The target is a cytosolic protein from Hydrogenibacillus, possibly a single domain of it.

Target sequence: MRRLETAADVRALLRRFGAIFYTGDPLGEIELMREELRELFQAGLIDRETLRAALEALRRREADLIADRDEER

Starting antibody Fv, with its heavy (H:) and light (L:) chains each numbered sequentially: VH: QVQLQESGAELVRPGASVKLSCKASGYNITNNYANWVKQRPGQGLEWIGNILSGDDDINYNQKFKDKATLTVDKSSNTAYIQLSSPTSEDSAVYYCTRDTTKGSYWGQGTTLTVSA VL: DIQLTQSPALMSASPGEKVTMTCSASSSVRVDYWYQQKPRSSPKPWIYLTSNLASGVPARFSGSGSGTSYSLTISSMEAEDAATYYCQQQQRYPSTFGGGTKLELK

In silico complex, binder last:
């Protein structure tokens, strides 16, 4: 899949490689997803363009989650 | 302040589908996991599943995948669990929960009674 | 599925006694939460992220553990501590709870 536009797309990608994340904290899961994406890239299982698109989608989702975290502030 | 307000107690006949609600206030439910937990009288706790609707991420305990359907209505900031074809084994208290880095929040529970 | 086994299932303690209960996992996992539940009440968050006390929890409580072995400790039993305690992991699907430890006042 060339199109990675959302965090949902990145979750689908990672699940195809058998990566399953659950911490109860969507913001913390983004960091785990970044770690897994870098591992897949280093293993040659995804290319650099895929890595860049996935990381950008996660960056945007992270910004949304941070903006929405009223109770934490 | 964060609150999870669950719908009131339900008494249903076997087979009559039922939908329980959990209204969140003080935070955006679409950006947080909503979990559902079952507790039968005198029994322990069972995790049914969760939903992160902002990411279209719905996860079920395999035991409940043919029993429960989890949804969220963004406009009302409310999570739902629908139980299909209820039997006496589905009689329990159902809790909705939200986890955070500082702990978890629990609704007050909804008692479902399935009777002949 | 990660099975959480709580031991003992039932225990009693006199006021002032140190209480320790355990939560053992079938494979390495972080036990994220402990809950206190009294009769006719919902479970109350007690400990989060293995060792942090939830708001309002007395300092006599502590949590610890890693890998497959976790514990909840009360340094000095109080009558109000009589309850059932559950552990939970939320690292692997499905999330699972221990079977509970019922703590009674002797």
């Amino acid at each position: 899949m060339r199109r990675l536009e959302t965090a949902a797309d990145v979750r689908a990608l990672l699940r195809r490689f058998g990566a399953i994340f659950y911490t109860g904290d969507p913001l913390g899961e983004i960091e785990l997803m970044r770690e897994e994406l870098r591992e897949l890239f280093q293993a040659g299982l995804i290319d650099r363009e895929t890595l860049r698109a996935a990381l950008e989608a996660l960056r945007r989702r992270e910004a949304d989650l941070i903006a929405d975290r009223d109770e934490e502030r | 302040q964060v609150q999870l307000q669950e719908s009131g107690a339900e008494l249903v006949r076997p087979g009559a589908s039922v939908k329980l609600s959990c209204k969140a206030s003080g935070y955006n439910i679409t950006n947080n996991y909503a979990n559902w937990v079952k507790q039968r009288p005198g029994q322990g706790l069972e995790w049914i599943g969760n939903i992160l609707s902002g990411d279209d991420d719905i996860n079920y305990n395999q035991k409940f995948k043919d029993k429960a359907t989890l949804t969220v209505d963004k406009s009302s900031n409310t999570a739902y669990i629908q139980l299909s074809s209820p039997t006496s084994e589905d009689s329990a208290v159902y809790y909705c929960t939200r986890d955070t880095t500082k702990g978890s929040y629990w609704g007050q529970g909804t008692t479902l009674t399935v009777s002949a | 599925d990660i099975q959480l086994t709580q031991s003992p299932a039932l225990m009693s303690a006199s006021p002032g006694e140190k209480v320790t209960m355990t939560c053992s996992a079938s494979s390495s996992v972080r036990v994220d939460y402990w809950y206190q539940q009294k009769p006719r009440s919902s479970p109350k968050p007690w400990i989060y992220l293995t060792s942090n006390l939830a708001s309002g929890v007395p300092a006599r409580f502590s949590g610890s553990g890693s890998g497959t072995s976790y514990s909840l400790t009360i340094s000095s039993m109080e009558a109000e501590d009589a309850a059932t305690y559950y552990c939970q992991q939320q690292q692997r699907y499905p999330s699972t709870f221990g079977g509970g430890t019922k703590l009674e006042l002797k």

Every structure and outcome here is a computed prediction about the interface, and none is a laboratory measurement.

## Mutant 1: H:Asn31 and H:Asp99

Hypothetically, would tryptophan in place of H:Asn31 and alanine in place of H:Asp99 make binding worse or better?

Result: Far worse, by prediction. In CDR-H1, H:Asn31 hydrogen-bonds to target Arg61 and Asp68 and rests against Leu65. In CDR-H3, H:Asp99 hydrogen-bonds to target Tyr22 and lies against Gly24. The mutant cannot be placed reliably on the target. Lost polar bonds are a plausible cause, but either edit could be responsible. The starting sequence remains the working design.

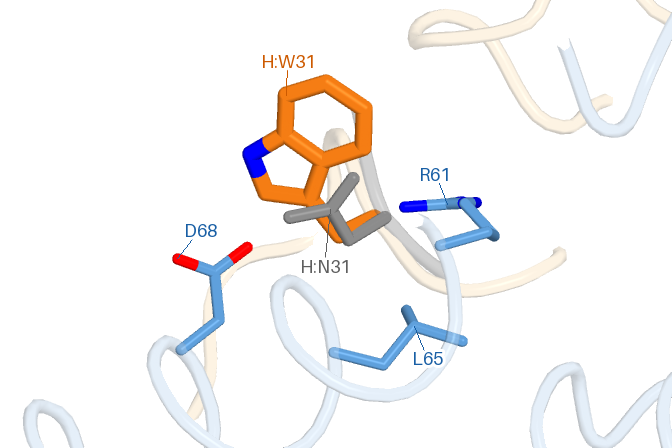
Tryptophan in place of H:Asn31 near target Arg61, Leu65 and Asp68, with the old side chain gray, the new one orange and target residues blue. The close-ups each come from a single predicted structure, whose polar contacts are dashed; the text follows the consensus of the predictions, so the two can differ.

## Mutant 2: H:Leu52 and L:Arg92

What's the binding verdict on threonine in place of H:Leu52 and methionine in place of L:Arg92?

Result: Unfavorable, with weaker predicted binding. H:Leu52 in CDR-H2 sits against target Pro26, while L:Arg92 in CDR-L3 only grazes target Tyr22. No dependable pose emerges afterward. The shorter, more polar threonine may cover the proline ring poorly, though the two effects cannot be separated. Neither edit is kept.

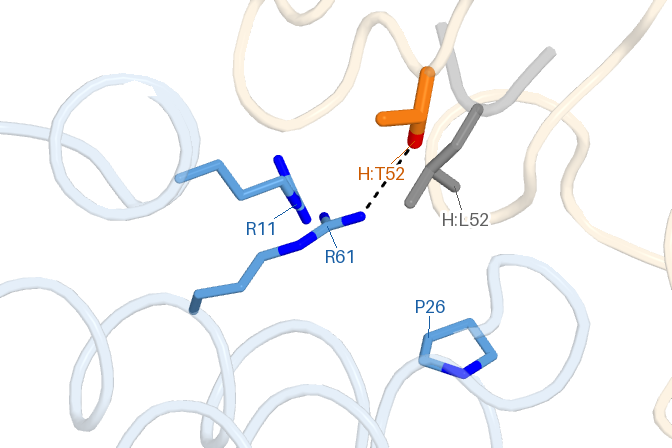
Threonine in place of H:Leu52, with target Arg11, Pro26 and Arg61.

## Mutant 3: H:Tyr33 and H:Asp99

Before we order asparagine in place of H:Tyr33 and leucine in place of H:Asp99, do they hurt binding?

Result: Yes, predicted binding suffers greatly. H:Tyr33 in CDR-H1 lies against target Tyr22, Gly24, Pro26 and Glu29, and hydrogen-bonds to Arg11 and Glu29. Asparagine probably cannot span that surface, and leucine's side chain cannot replace aspartate's bond to target Tyr22. The new contacts are uncertain, and both edits are dropped.

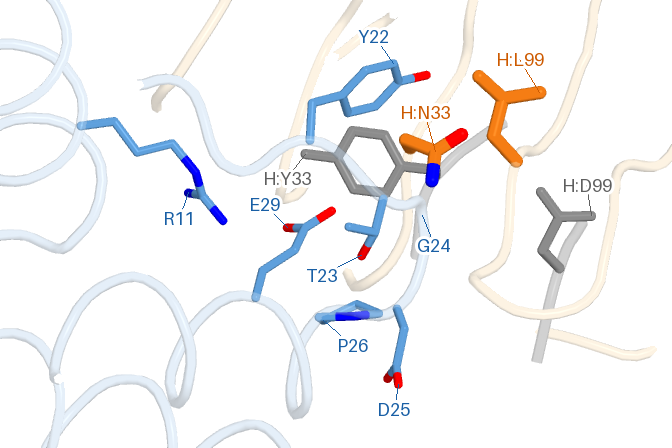
Asparagine in place of H:Tyr33 and leucine in place of H:Asp99, with target Arg11, Tyr22 through Pro26, and Glu29.

## Mutant 4: H:Tyr33

Would threonine in place of H:Tyr33, on its own, make binding worse or better?

Result: Worse, as modelled. This edit alone leaves the antibody without a convincing position on the target. Threonine keeps a hydroxyl but lacks the ring, which suggests that tyrosine's reach toward target Glu29 and its broad face over Gly24 and Pro26 matter. Tyrosine stays.

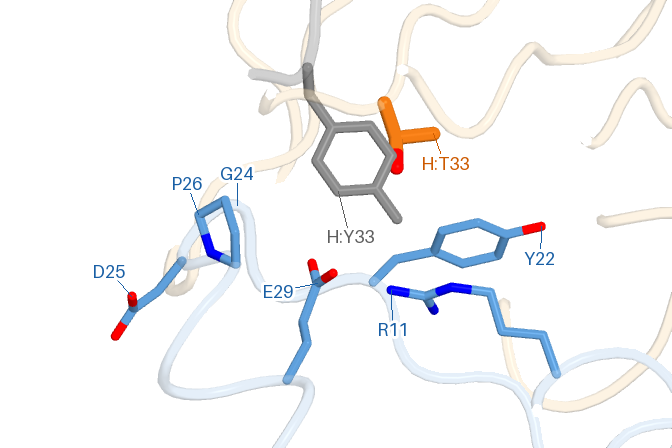
Threonine in place of H:Tyr33, with target Arg11, Tyr22, Gly24, Pro26 and Glu29.

## Mutant 5: H:Tyr33 and H:Tyr105

What's the verdict on alanine in place of H:Tyr33 and glutamine in place of H:Tyr105?

Result: Unfavorable, with much weaker computed binding. H:Tyr105 in CDR-H3 has no consistent target contact, so suspicion falls on cutting H:Tyr33 down to a methyl group. Still, the mutant's pose is unresolved, and an indirect effect of the glutamine is possible. The working design is unchanged.

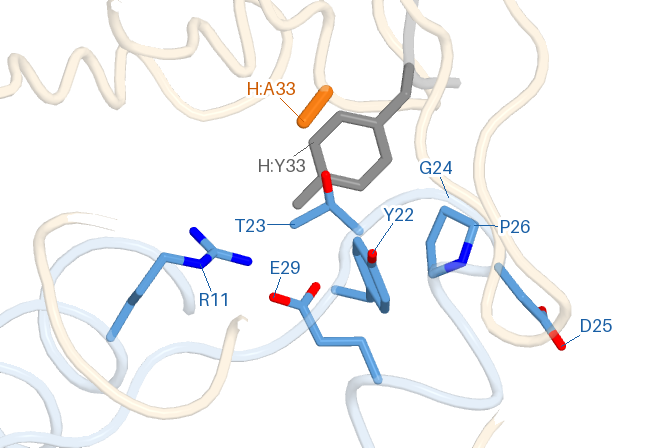
Alanine in place of H:Tyr33, with target Arg11, Tyr22 through Pro26, and Glu29.

## Mutant 6: L:Asp32 and L:Gln91

Before serine in place of L:Asp32 and glycine in place of L:Gln91 go on the order sheet, do they hurt binding?

Result: No, they are actually predicted to help. Before and after, L:32 in CDR-L1 makes no lasting target contact, and L:91 in CDR-L3 merely brushes target Tyr22. Elsewhere, H:Asp56 gains contact with target Ala8. Smaller residues may let the antibody settle differently, but the local contacts do not explain the gain. Both edits enter the working design.

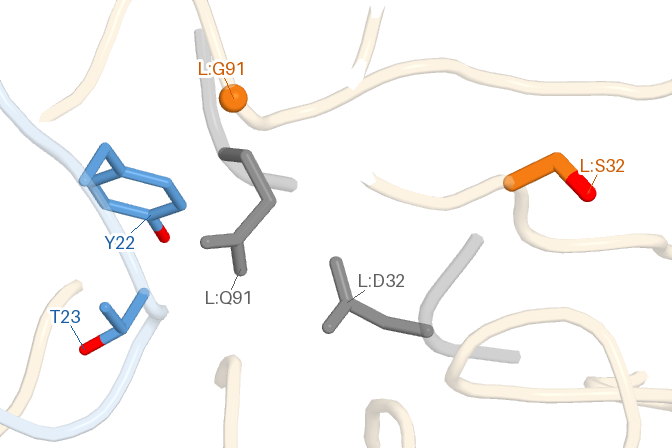
Glycine in place of L:Gln91 and serine in place of L:Asp32, with target Tyr22 and Thr23.

## Mutant 7: H:Gly26 and H:Asp99

Suppose we put serine in place of H:Gly26 and phenylalanine in place of H:Asp99: is binding worse or better?

Result: Much worse, in the prediction. H:Gly26 in CDR-H1 scarcely reaches target Glu72, whereas H:Asp99 bonds to target Tyr22 and sits against Gly24. Phenylalanine cannot supply that bond and may crowd the loop. With two edits and no trustworthy pose, this remains an inference. Neither is carried forward.

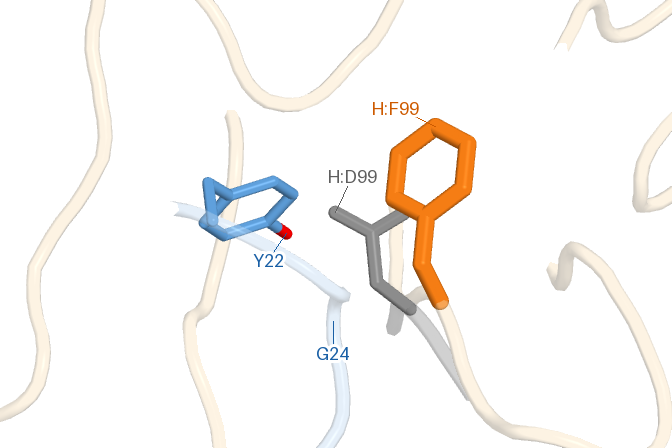
Phenylalanine in place of H:Asp99, overlaid on the working design's pose, with target Tyr22 and Gly24.

## Mutant 8: H:Asp57

What's the binding verdict on glutamine in place of H:Asp57?

Result: Favorable, with stronger predicted binding. This CDR-H2 aspartate forms salt bridges with target Arg11 and Arg15. Glutamine gives them up but still lies against Arg11. Charged groups are costly to remove from water, and with H:Asp55 and H:Asp56 next door, another acid may add more cost than benefit. The glutamine joins the working design.

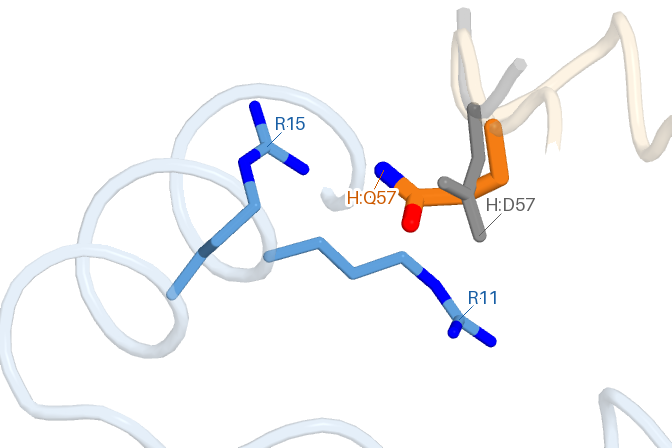
Glutamine in place of H:Asp57, with target Arg11 and Arg15.

## Mutant 9: H:Thr30 and L:Gln90

If we order isoleucine in place of H:Thr30 and leucine in place of L:Gln90, does binding suffer?

Result: No, it is expected to improve. Either residue at H:30 in CDR-H1 only skims target Arg61. In CDR-L3, L:Gln90 rests against target Tyr22, and leucine extends the contact to Thr23. H:Asn28 also regains its hydrogen bond and packing with target Asp68, and H:Tyr33 its contact with target Tyr22. A nonpolar neighbor may suit the Tyr22 ring, although neither edit is tested alone. Both are kept.

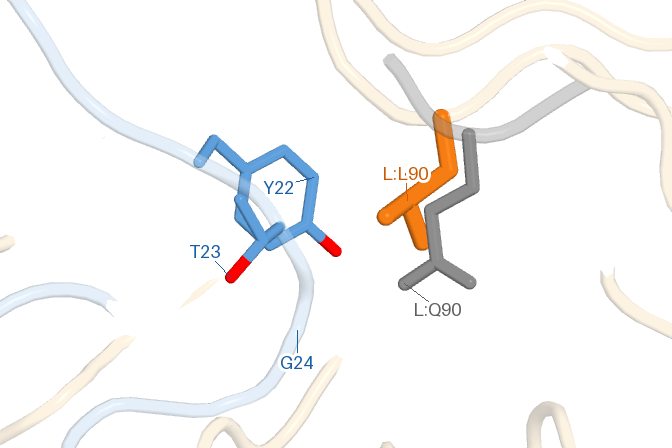
Leucine in place of L:Gln90, with target Tyr22, Thr23 and Gly24.

## Mutant 10: H:Tyr33 and H:Asp55

Hypothetically, would lysine in place of H:Tyr33 and threonine in place of H:Asp55 make binding worse or better?

Result: Far worse, as computed. H:Tyr33 now hydrogen-bonds to the backbone of target Phe21 as well as to Glu29, and H:Asp55 in CDR-H2 forms salt bridges with target Arg11 and Arg61. Lysine could in principle pair with Glu29, but no clear binding arrangement appears. Losing the ring and growing more positive beside arginines may both hurt. The edits are discarded.

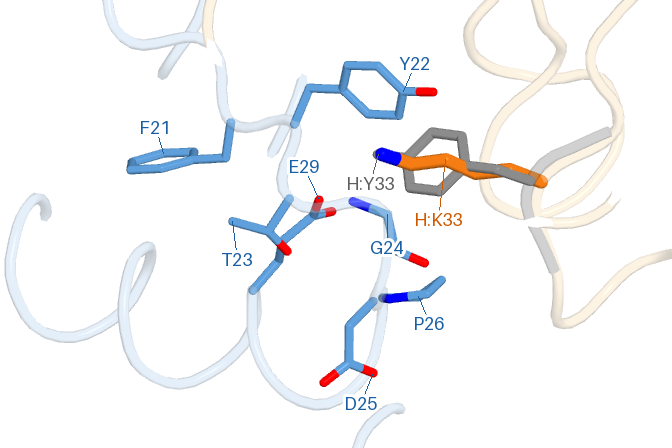
Lysine in place of H:Tyr33, overlaid on the working design's pose, with target Phe21 through Pro26 and Glu29.

## Mutant 11: H:Thr100 and H:Gly103

What's the verdict on proline in place of H:Thr100 and threonine in place of H:Gly103?

Result: Favorable, with stronger modelled binding. Both sit in CDR-H3. H:Thr100 grazes target Gly24 and proline grazes Asp25 too, while H:103 has no regular target partner either way. H:Thr101 gains contact with target Arg69, though hydrogen bonds from H:Asn35 to target Tyr22 and H:Asn59 to target Arg15 disappear. Both edits restrict backbone motion, so they may steady a useful loop shape. They join the working design.

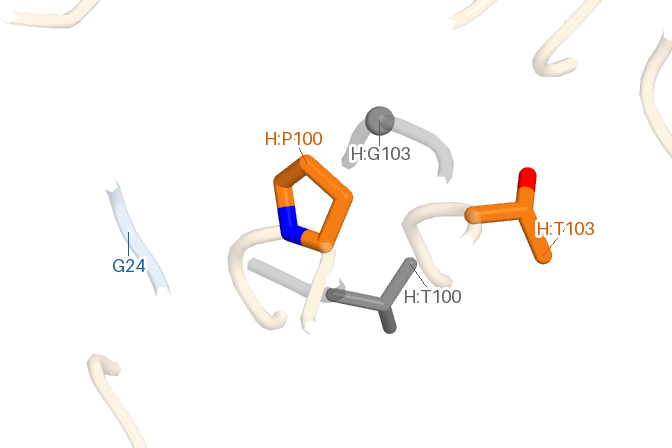
Proline in place of H:Thr100 and threonine in place of H:Gly103, with target Gly24.

## Mutant 12: H:Asn50 and L:Gly91

Before we order methionine in place of H:Asn50 and lysine in place of L:Gly91, do they hurt binding?

Result: Yes, predicted binding suffers badly. H:Asn50 in CDR-H2 hydrogen-bonds to target Tyr22, whereas methionine finds no stable contact. Lysine, like glycine, only brushes Tyr22. H:Asp99 also loses its bond and packing with that tyrosine, and H:Thr101 leaves target Arg69. The site holding Tyr22 seems disrupted, by either edit or both. Neither is kept.

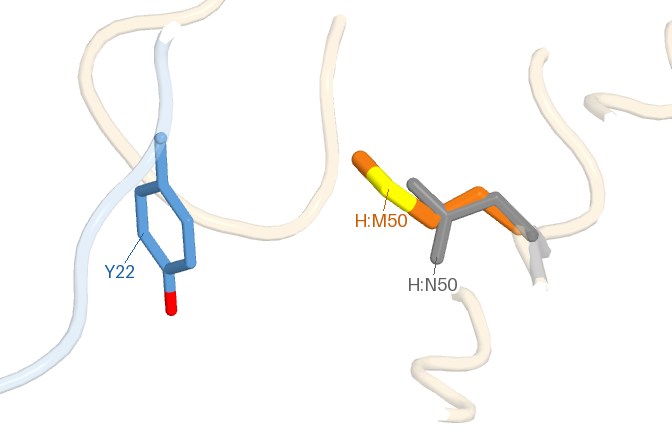
Methionine in place of H:Asn50, with target Tyr22.

## Mutant 13: H:Pro100 and H:Thr101

Would threonine in place of H:Pro100 and serine in place of H:Thr101 make binding worse or better?

Result: Worse, by prediction. H:100 loses its faint touch on the target. H:Thr101 leans on target Asp25 and Arg69, but serine, a methyl group smaller, hardly reaches Asp25. H:Asp99 stops packing against target Tyr22 and Gly24, and L:Leu90 against target Thr23, although H:Tyr33 gains a hydrogen bond to target Arg11. This suggests a looser CDR-H3 fit, and the working design stands.

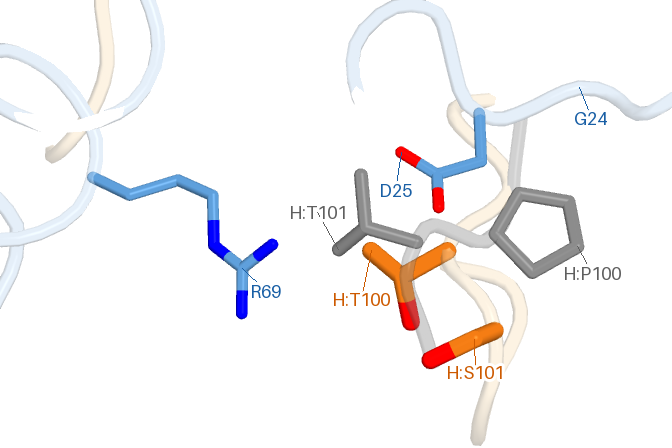
Serine in place of H:Thr101 and threonine in place of H:Pro100, with target Gly24, Asp25 and Arg69.

## Mutant 14: H:Tyr33 and L:Gly91

What's the binding verdict on threonine in place of H:Tyr33 and tyrosine in place of L:Gly91?

Result: Unfavorable, with far weaker binding expected. The edits remove the side chain that covers the target loop and bonds to Glu29, and add bulk where glycine just meets target Tyr22. The new pose is too uncertain to read. Threonine at H:33 is already unfavorable alone in the starting design, and crowding at L:91 may add to that. Both edits are dropped.

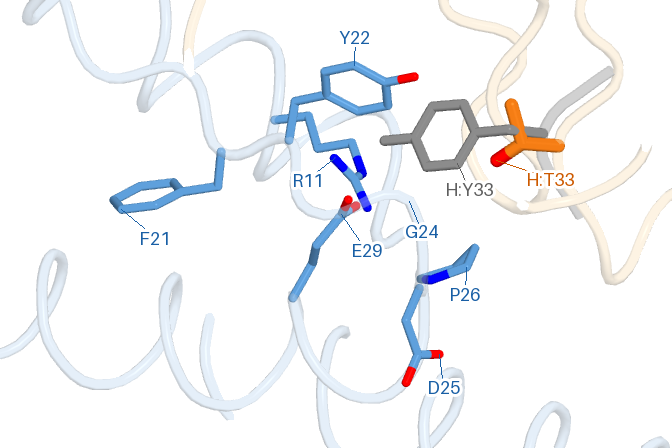
Threonine in place of H:Tyr33, overlaid on the working design's pose, with target Tyr22, Gly24, Pro26 and Glu29.

## Mutant 15: H:Thr101 and L:Gly91

If tyrosine in place of H:Thr101 and phenylalanine in place of L:Gly91 go on the order sheet, does binding suffer?

Result: Yes, computed binding falls sharply. Tyrosine keeps threonine's contacts with target Asp25 and Arg69 and adds a hydrogen bond to Glu72. Phenylalanine, like glycine, only skims target Tyr22, while L:Leu90 loses target Thr23. These contacts hardly explain so large a fall, though bulk at L:91 is again a suspect. Neither edit is kept.

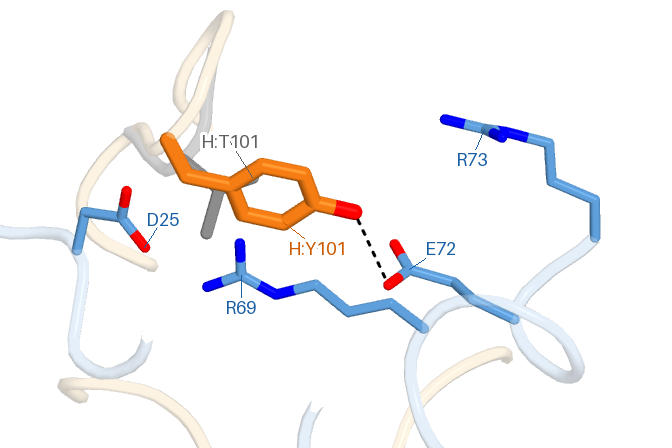
Tyrosine in place of H:Thr101, with target Asp25, Arg69, Glu72 and Arg73.

## What this target wants from a binder

The best design is mutant 11, predicted to bind far better than the start, with a confidently modelled interface. It carries H:Ile30, H:Gln57, H:Pro100, H:Thr103, L:Ser32, L:Leu90 and L:Gly91.

Final sequence: VH: QVQLQESGAELVRPGASVKLSCKASGYNIINNYANWVKQRPGQGLEWIGNILSGDDQINYNQKFKDKATLTVDKSSNTAYIQLSSPTSEDSAVYYCTRDPTKTSYWGQGTTLTVSA VL: DIQLTQSPALMSASPGEKVTMTCSASSSVRVSYWYQQKPRSSPKPWIYLTSNLASGVPARFSGSGSGTSYSLTISSMEAEDAATYYCQQLGRYPSTFGGGTKLELK

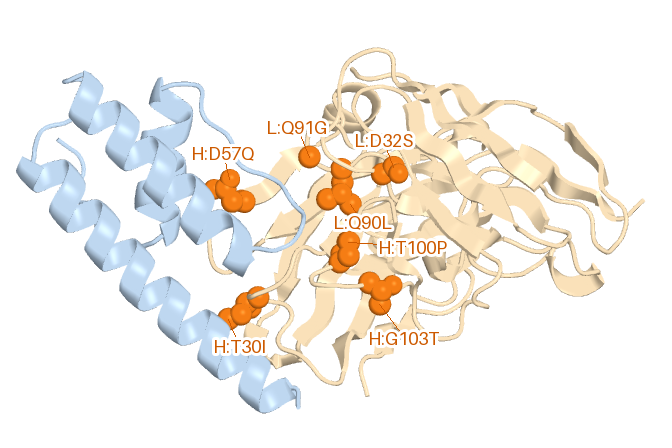
The whole final complex, with the target pale blue, the binder pale orange and side chains that differ from the start as orange spheres.

The predictions favor a close grip on the target loop from Ile20 to Asp25. They favor tyrosine at H:33, covering that loop and Pro26 while bonding to Glu29. Target Tyr22 is best served by short hydrogen-bonding partners, H:Asn50 and H:Asp99, with packing from nonpolar L:Leu90 and aromatic L:Tyr93.

Around that center, the favored design has nonpolar H:Leu52 on target Pro26, acidic H:Asp55 pairing with target Arg11 and Arg61, and neutral glutamine at H:57. The amides of H:Asn28 and H:Asn31 bond to target Asp68, and a possibly stiffer CDR-H3 sets H:Thr101 against target Asp25 and Arg69.

The predictions argue most directly against replacing H:Tyr33. On the evidence of paired edits only, they also discourage nonpolar residues at H:50 or H:99 and large side chains at L:91.